Designing a minibinder against an Actinomycetes transcriptional regulator

The target is a transcriptional regulator from Actinomycetes, possibly a single domain of it: MIADDKGAVPRGYRFADHVPYDTPDDLSELQGPTSGIVRVGPHIDTSQDPTYDLADASDLIALYSAVVRAGSADDHRRLLDRATLERLWPDLVLPHRCRETWTAHFPRLRTLGLRALSV

The starting minibinder is: RLSELLDRLYDLMDKLEDEKDFKEALKYFKEKFKNLSKGIKRLIYRIFKSLFDQYRRYYKEEYRRFRRQ

In silico complex, binder last:
């Protein structure tokens, strides 16, 4: 048998062009935690300890970047807080298509700026 | 400076086909940017590991869907 499971995807295929990105219906739905420790599912973070300390700025940016990119609308409602999202938005590390999907749905995010992460 | 690093990492991640490629990209990153603090390296690793796993999952789902047809 000459089957090659990894060969089903054409050469030059870019996952960034094809991954679907979900969004909530409205930012007002985002009433997730603002303090404490948050645990996420394996579709968001496959590490052995997928927990994030919301008091840690680095953890917070990493959590929000991962949840926005990989979460379902239900994950967004459960895990994201609107005020926190709007504050962090310029600093999130997101694939281009993901950021565009969200700003198309929520023009308010576009007006908050698209600042590159500065350290 | 950090934003330029992240853009280059996204470019590398767009070209990855498997876990071996991810480990090589991460190795390249560590060598080119060894002056970054340990905290920033941990942040970048977490973000890009999560991204890579999402891409692999999407690839597996597309493959299963293709086989059903």
């Amino acid at each position: 048998m000459i089957a090659d499971d990894k060969g089903a995807v054409p050469r030059g295929y870019r996952f960034a062009d094809h991954v679907p990105y979900d969004t909530p219906d409205d930012l007002s739905e985002l009433q997730g935690p603002t303090s404490g420790i948050v645990r996420v599912g394996p579709h968001i973070d496959t590490s052995q300890d997928p927990t994030y300390d919301l008091a840690d700025a680095s953890d917070l940016i990493a959590l929000y970047s991962a949840v926005v990119r990989a979460g379902s609308a239900d994950d967004h409602r459960r895990l994201l807080d609107r005020a926190t999202l709007e504050r962090l938005w310029p600093d999130l590390v997101l694939p281009h298509r993901c950021r565009e999907t969200w700003t198309a749905h929520f023009p308010r995010l576009r007006t908050l700026g698209l600042r590159a992460l500065s350290v | 400076r950090l934003s330029e690093l992240l853009d280059r990492l996204y470019d590398l991640m767009d070209k990855l086909e498997d876990e071996k490629d991810f480990k090589e990209a991460l190795k390249y990153f560590k060598e080119k940017f060894k002056n970054l603090s340990k905290g920033i390296k941990r942040l970048i690793y977490r973000i890009f590991k999560s991204l890579f796993d999402q891409y692999r999952r999407y690839y597996k789902e597309e493959y299963r869907r293709f086989r059903r047809q």

Every structure and binding outcome described here is computed, not measured.

The first design carries D14S/R42L/Y55M/Y59D, and computed binding goes down. In the starting binder, our initial template, helix 3 uses R42 for a salt bridge to target D59, Y55 to cover target F15, A16 and V19, and Y59 to cover target V9 and F15. D14, on helix 1, only grazes the target. The mutant has no reliable predicted placement. Losing a charge pair and two aromatic rings could explain this, but the effects cannot be separated.

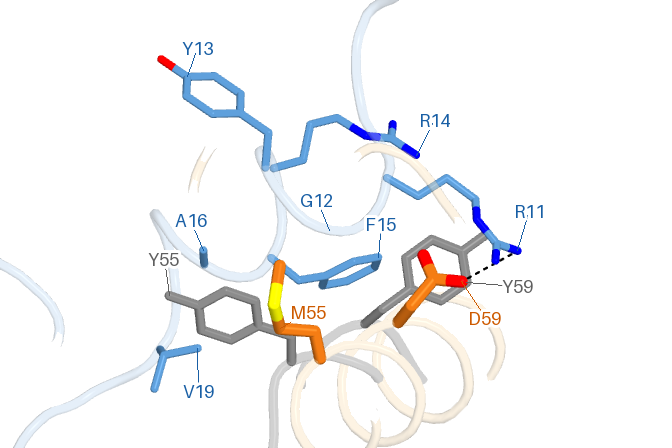
Y59D and Y55M near target F15, A16 and V19, with old side chains in gray, new ones in orange and target residues in blue. Each close-up shows one of several predicted models, with close polar atoms joined by dashes; the discussion ignores those that don't recur across predictions.

With S50G alone, computed binding holds about level. The serine, on helix 3, hydrogen-bonds to target R69 and the backbone of target I44. Glycine keeps only a bond from its own backbone to R69. Elsewhere, binder L43 gains contact with target I61, and binder Y63 leaves target D5. The serine hydroxyl appears dispensable, and the template is unchanged.

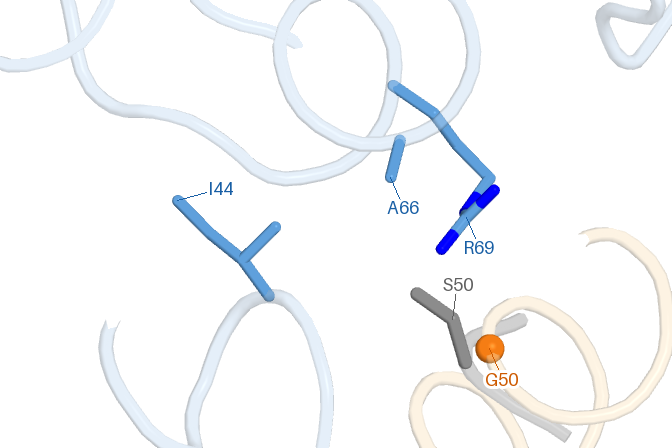
S50G beside target I44, A66 and R69.

Y55K lowers computed binding. The tyrosine lies against target F15, A16 and V19, and with lysine the model cannot settle on a complex. A flexible, charged side chain is probably a poor substitute for a broad ring on this nonpolar patch.

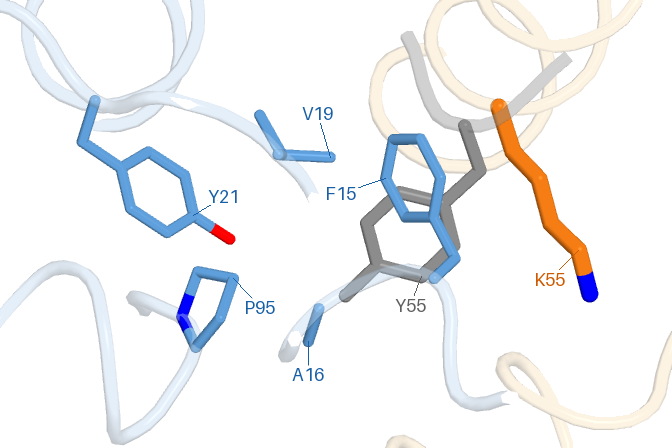
Y55K with target F15, A16, V19, Y21 and P95.

Next comes R57K, and computed binding falls. R57, on helix 3, rests against target H43 and hydrogen-bonds to its backbone, whereas the lysine design has no dependable pose. Both residues are positive, so charge alone seems insufficient. Arginine's longer reach and flat guanidinium group may be what suit this spot.

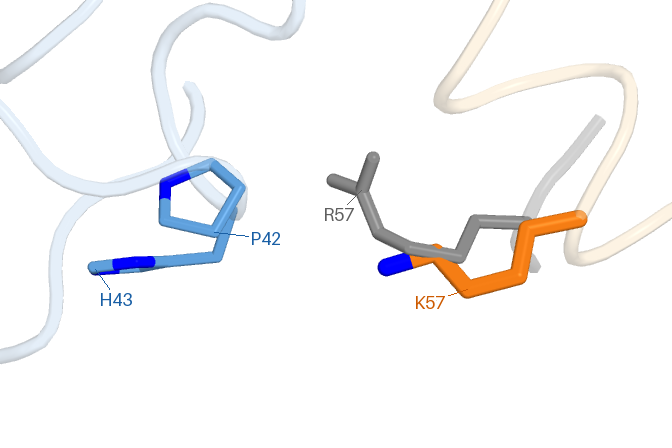
R57K next to target P42 and H43.

For D14H/L43Q/D53V/Y59R, computed binding goes down, and the binder's placement becomes uncertain. D14 has little contact to lose, but L43 sits against target S58 and A62, D53 hydrogen-bonds to target T46, and Y59 covers target V9 and F15. Making two packing residues polar while removing a hydrogen-bonding group offers several possible causes.

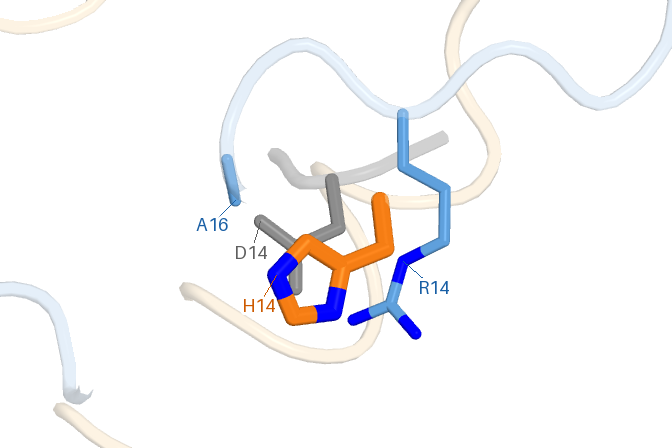
D14H near target R14 and A16, with the variant laid onto the template's pose.

Y59F leaves computed binding essentially unchanged. Phenylalanine touches target V9 and F15 just as tyrosine does, although binder Y63 loses its contact with target D5. The ring seems to matter more than the hydroxyl. The template keeps its tyrosine.

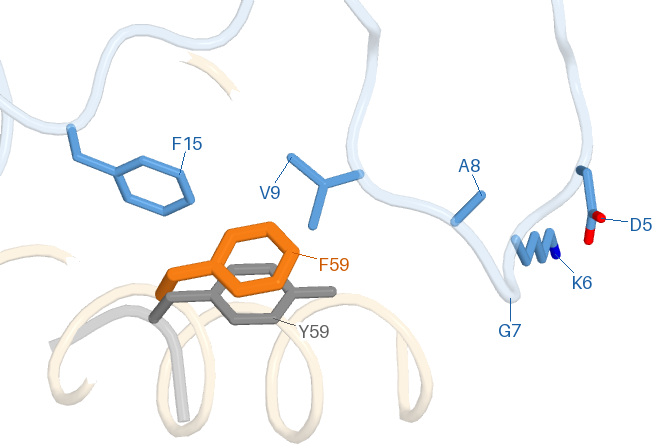
Y59F with target V9, F15 and the loop from D5 to A8.

Computed binding goes up with G39K/L51I/E62Q, all on helix 3. L51 lies against target R69, and isoleucine reaches target P95 as well. Positions 39 and 62 had no stable contacts; now K39 brushes target D56 and S58, and Q62 brushes target Y13. On helix 1, Y10, L16 and E17 gain contacts with target H96, F15 and Y13, respectively. Binder R42 loses its salt bridge, and L6 leaves target V93. The branched isoleucine may fill its site better, though no mutation is isolated. This design becomes the template.

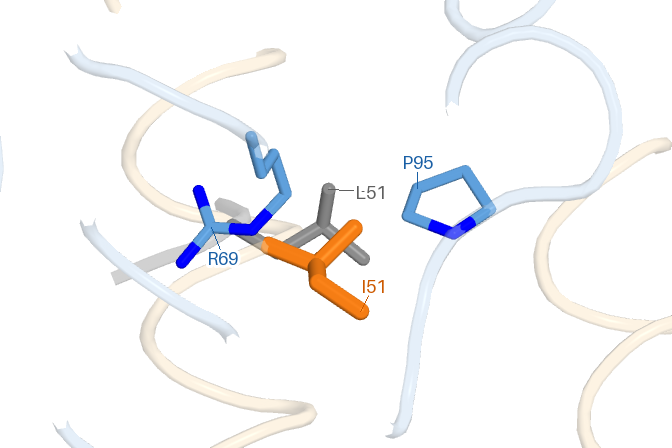
L51I with target R69 and P95.

L43T/I51K/Y58F sends computed binding sharply down, leaving no trustworthy pose. Threonine shortens the side chain facing target S58 and A62. Lysine replaces the isoleucine beside target R69 and P95, where it could repel the arginine. Phenylalanine retains the ring that lay on target H18, V19 and P20, so it looks the mildest change, but it is not tested alone.

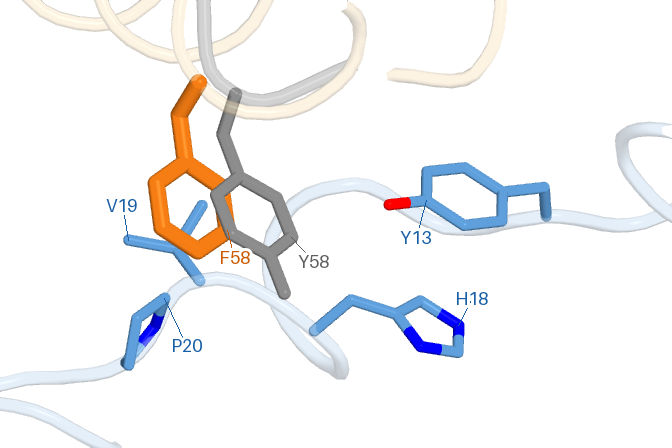
Y58F near target H18, V19 and P20, with the variant laid onto the template's pose.

With Y10E/E17D/Y55R, computed binding drops and the complex is poorly defined. In the template, Y10 contacts target V93 and H96, E17 runs along target G12, Y13 and R14, and Y55 covers its nonpolar patch. Two rings give way to charges, and residue 17 becomes shorter. The result agrees with Y55K, though the helix 1 mutations may contribute.

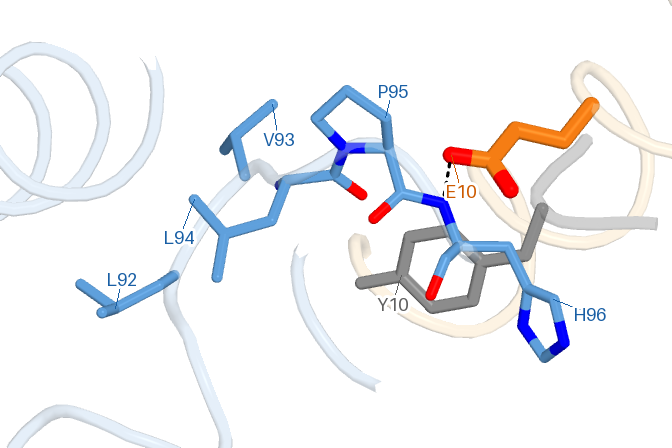
Y10E beside the target stretch from L92 to H96.

The design K39R/I51L/Y55I/Q69N also lowers computed binding, with no clear docking position. Binder K39 and Q69 are marginal to the interface. I51L restores a leucine that previously did not reach target P95, and Y55I removes the ring from target F15, A16 and V19. Isoleucine is nonpolar, so position 55 may need aromatic shape as well, but the accompanying mutations leave that open.

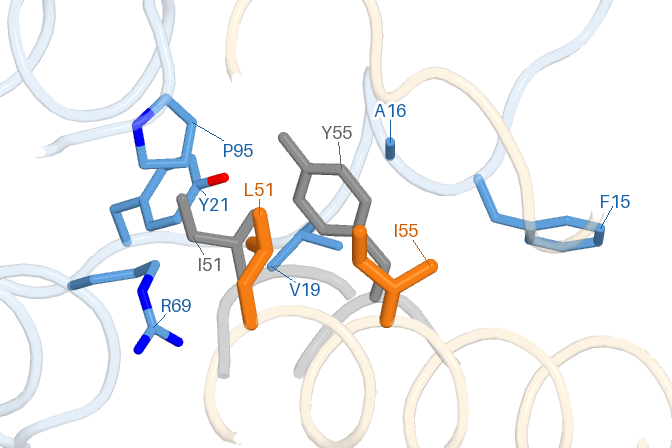
Y55I and I51L with target F15, A16, V19, R69 and P95.

I51D/Q54Y/F66M/Q69V brings computed binding far down, and the model finds no convincing arrangement. Binder F66 and Q69 contribute little contact here. Q54, however, lies against target V19, R69 and A70 and hydrogen-bonds to R69, while I51 touches R69 and P95. Aspartate might seem a natural partner for that arginine, but it gives up nonpolar packing. The bulky tyrosine could also be responsible.

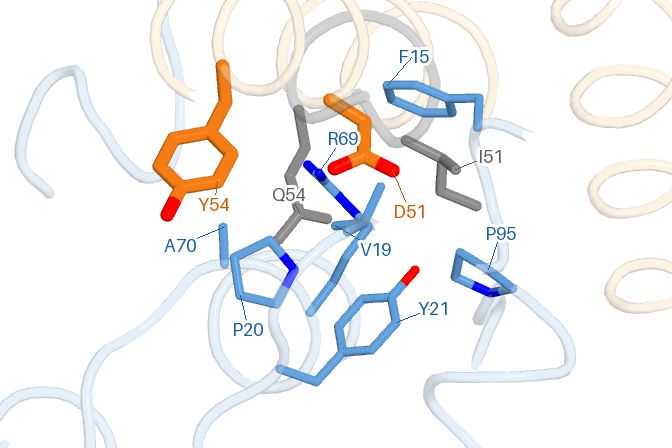
Q54Y and I51D near target V19, R69, A70 and P95.

The single mutation L6T raises computed binding. L6, on helix 1, has no persistent target contact in the template. Threonine sits against target R115 and A116 and hydrogen-bonds to the A116 backbone. The pose shifts: binder L9 meets target L117 and binder M13 meets target V93 and L94, while binder L16 leaves target F15. A smaller, polar residue may let the target's C-terminal tail settle against this helix. T6 joins the template.

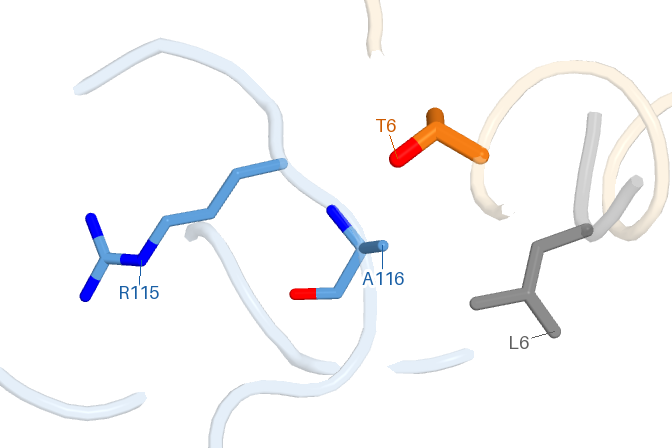
L6T with target R115 and A116, the old binder laid onto the new pose.

Under L2Y/T6Q/I51Y/Q54Y, computed binding falls steeply and no pose is credible. In the template, L2 touches target L114, T6 holds target A116, and I51 and Q54 both contact target R69. Every replacement is larger, so crowding at the tail or around R69 is plausible, without pointing to any one mutation.

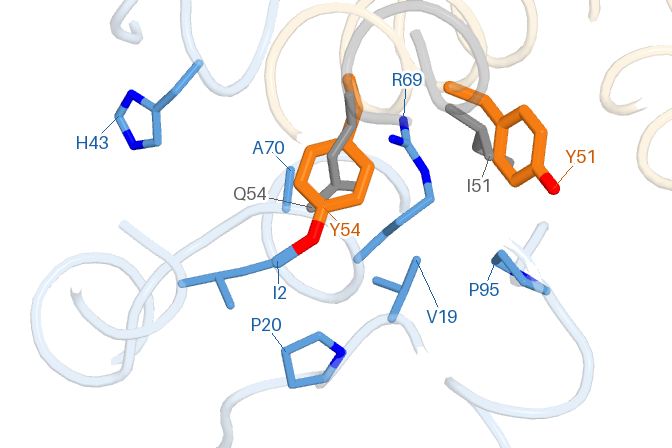
Q54Y and I51Y near target V19, R69, A70 and P95.

D18A/S50G/Q54F/Y58Q moves computed binding up. F54 gives up glutamine's hydrogen bond to target R69 but spreads over target V19, Y21, R69 and A70. Q58 keeps only target V19, where tyrosine also reached H18 and P20. G50 bonds to R69 through its backbone, and A18 abandons a salt bridge with target R14. Elsewhere, binder Q62 gains hydrogen bonds to target Y13 and the F15 backbone, and binder Y55 trades target A16 for P95.

The wider packing of F54 is an appealing explanation, but the gain belongs to the whole set. Both Q54Y designs also altered I51 and kept the large Y58, so they do not show that tyrosine's hydroxyl is the obstacle. All four mutations enter the template.

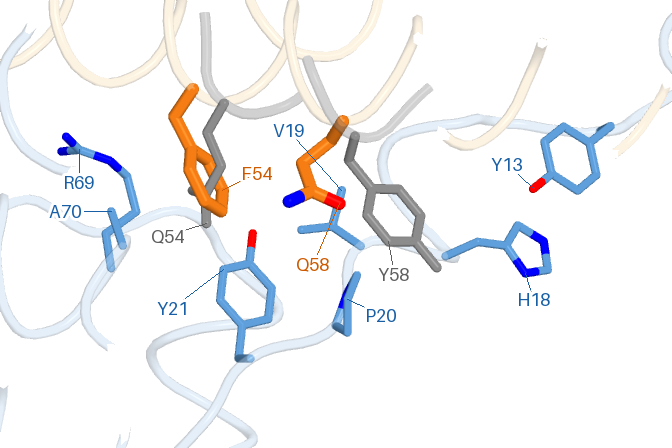
Q54F and Y58Q with target H18, V19, P20, Y21, R69 and A70.

With M13F/R46K/Q62E/Q69F, computed binding goes down a long way. M13 lies along target V93 to H96, whereas phenylalanine makes no lasting contact. R46 forms salt bridges to target D45 and D59 and a hydrogen bond to the target T51 backbone; lysine keeps only the packing on target Y52. Q62 hydrogen-bonds to target Y13 and the F15 and H18 backbones, while glutamate, lacking an amide donor, merely touches F15. Binder position 69 stays off the interface. The losses at three separate sites probably add up.

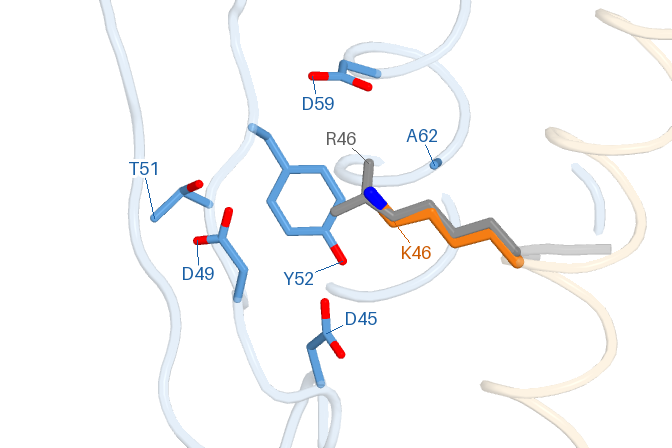
R46K with target D45, T51, Y52 and D59.

L43F/Y63M/R64H decreases computed binding. L43 contacts target S58, A62 and L117, while phenylalanine contacts S58 and I61, and neighboring binder I44 loses L117 too. M63 retains tyrosine's contact with target V9 and adds Y13, and position 64 makes no stable contact either way. The ring at 43 may displace the target's tail, although it is not tested alone. The template stays.

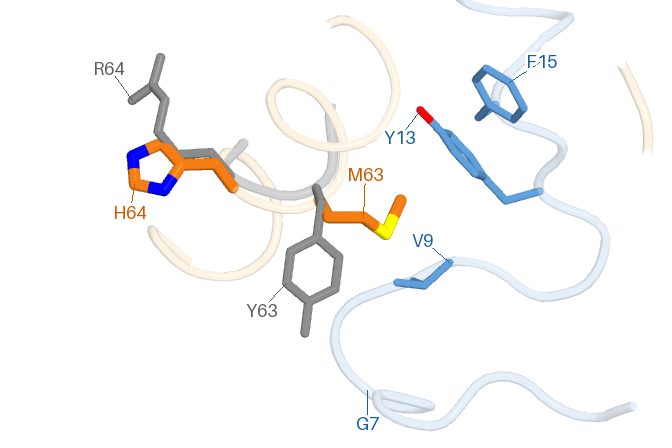
Y63M and R64H near target V9, Y13 and F15.

The best design overall carries L6T/D18A/G39K/S50G/L51I/Q54F/Y58Q/E62Q. Its computed binding is far above that of the start, and its interface is predicted with confidence.

Its sequence is: RLSELTDRLYDLMDKLEAEKDFKEALKYFKEKFKNLSKKIKRLIYRIFKGIFDFYRRQYKEQYRRFRRQ

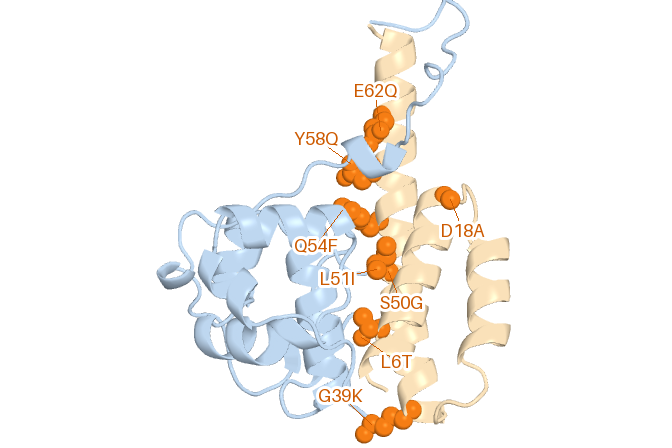
The final complex, with the target pale blue, the binder pale orange and side chains that differ from the start as orange spheres.

For this target, the predictions favor a largely nonpolar face on binder helix 3. Leucine at 43 and isoleucine at 47 meet target A62, and isoleucine at 51 meets target R69 and P95. Phenylalanine at 54 and tyrosine at 55 cover the area around target V19, and either aromatic at 59 meets target F15. The favored polar anchors are arginine at 46 for target D45 and D59, arginine at 57 for target H43, and glutamine at 62 for target Y13 and nearby backbone. Glycine suffices at 50. On helix 1, the predictions favor a small threonine at 6 beside the target's tail, with Y10 against target H96 and a flexible methionine at 13 along target V93 to H96.

The clearest things to avoid are lysine at binder positions 55 and 57, each of which lowers computed binding on its own. With less certainty, because they appear only in combinations, the predictions also disfavor charged residues at 10, 51 and 59, aromatic rings at 13 and 43, lysine at 46, and the loss of the ring at 55.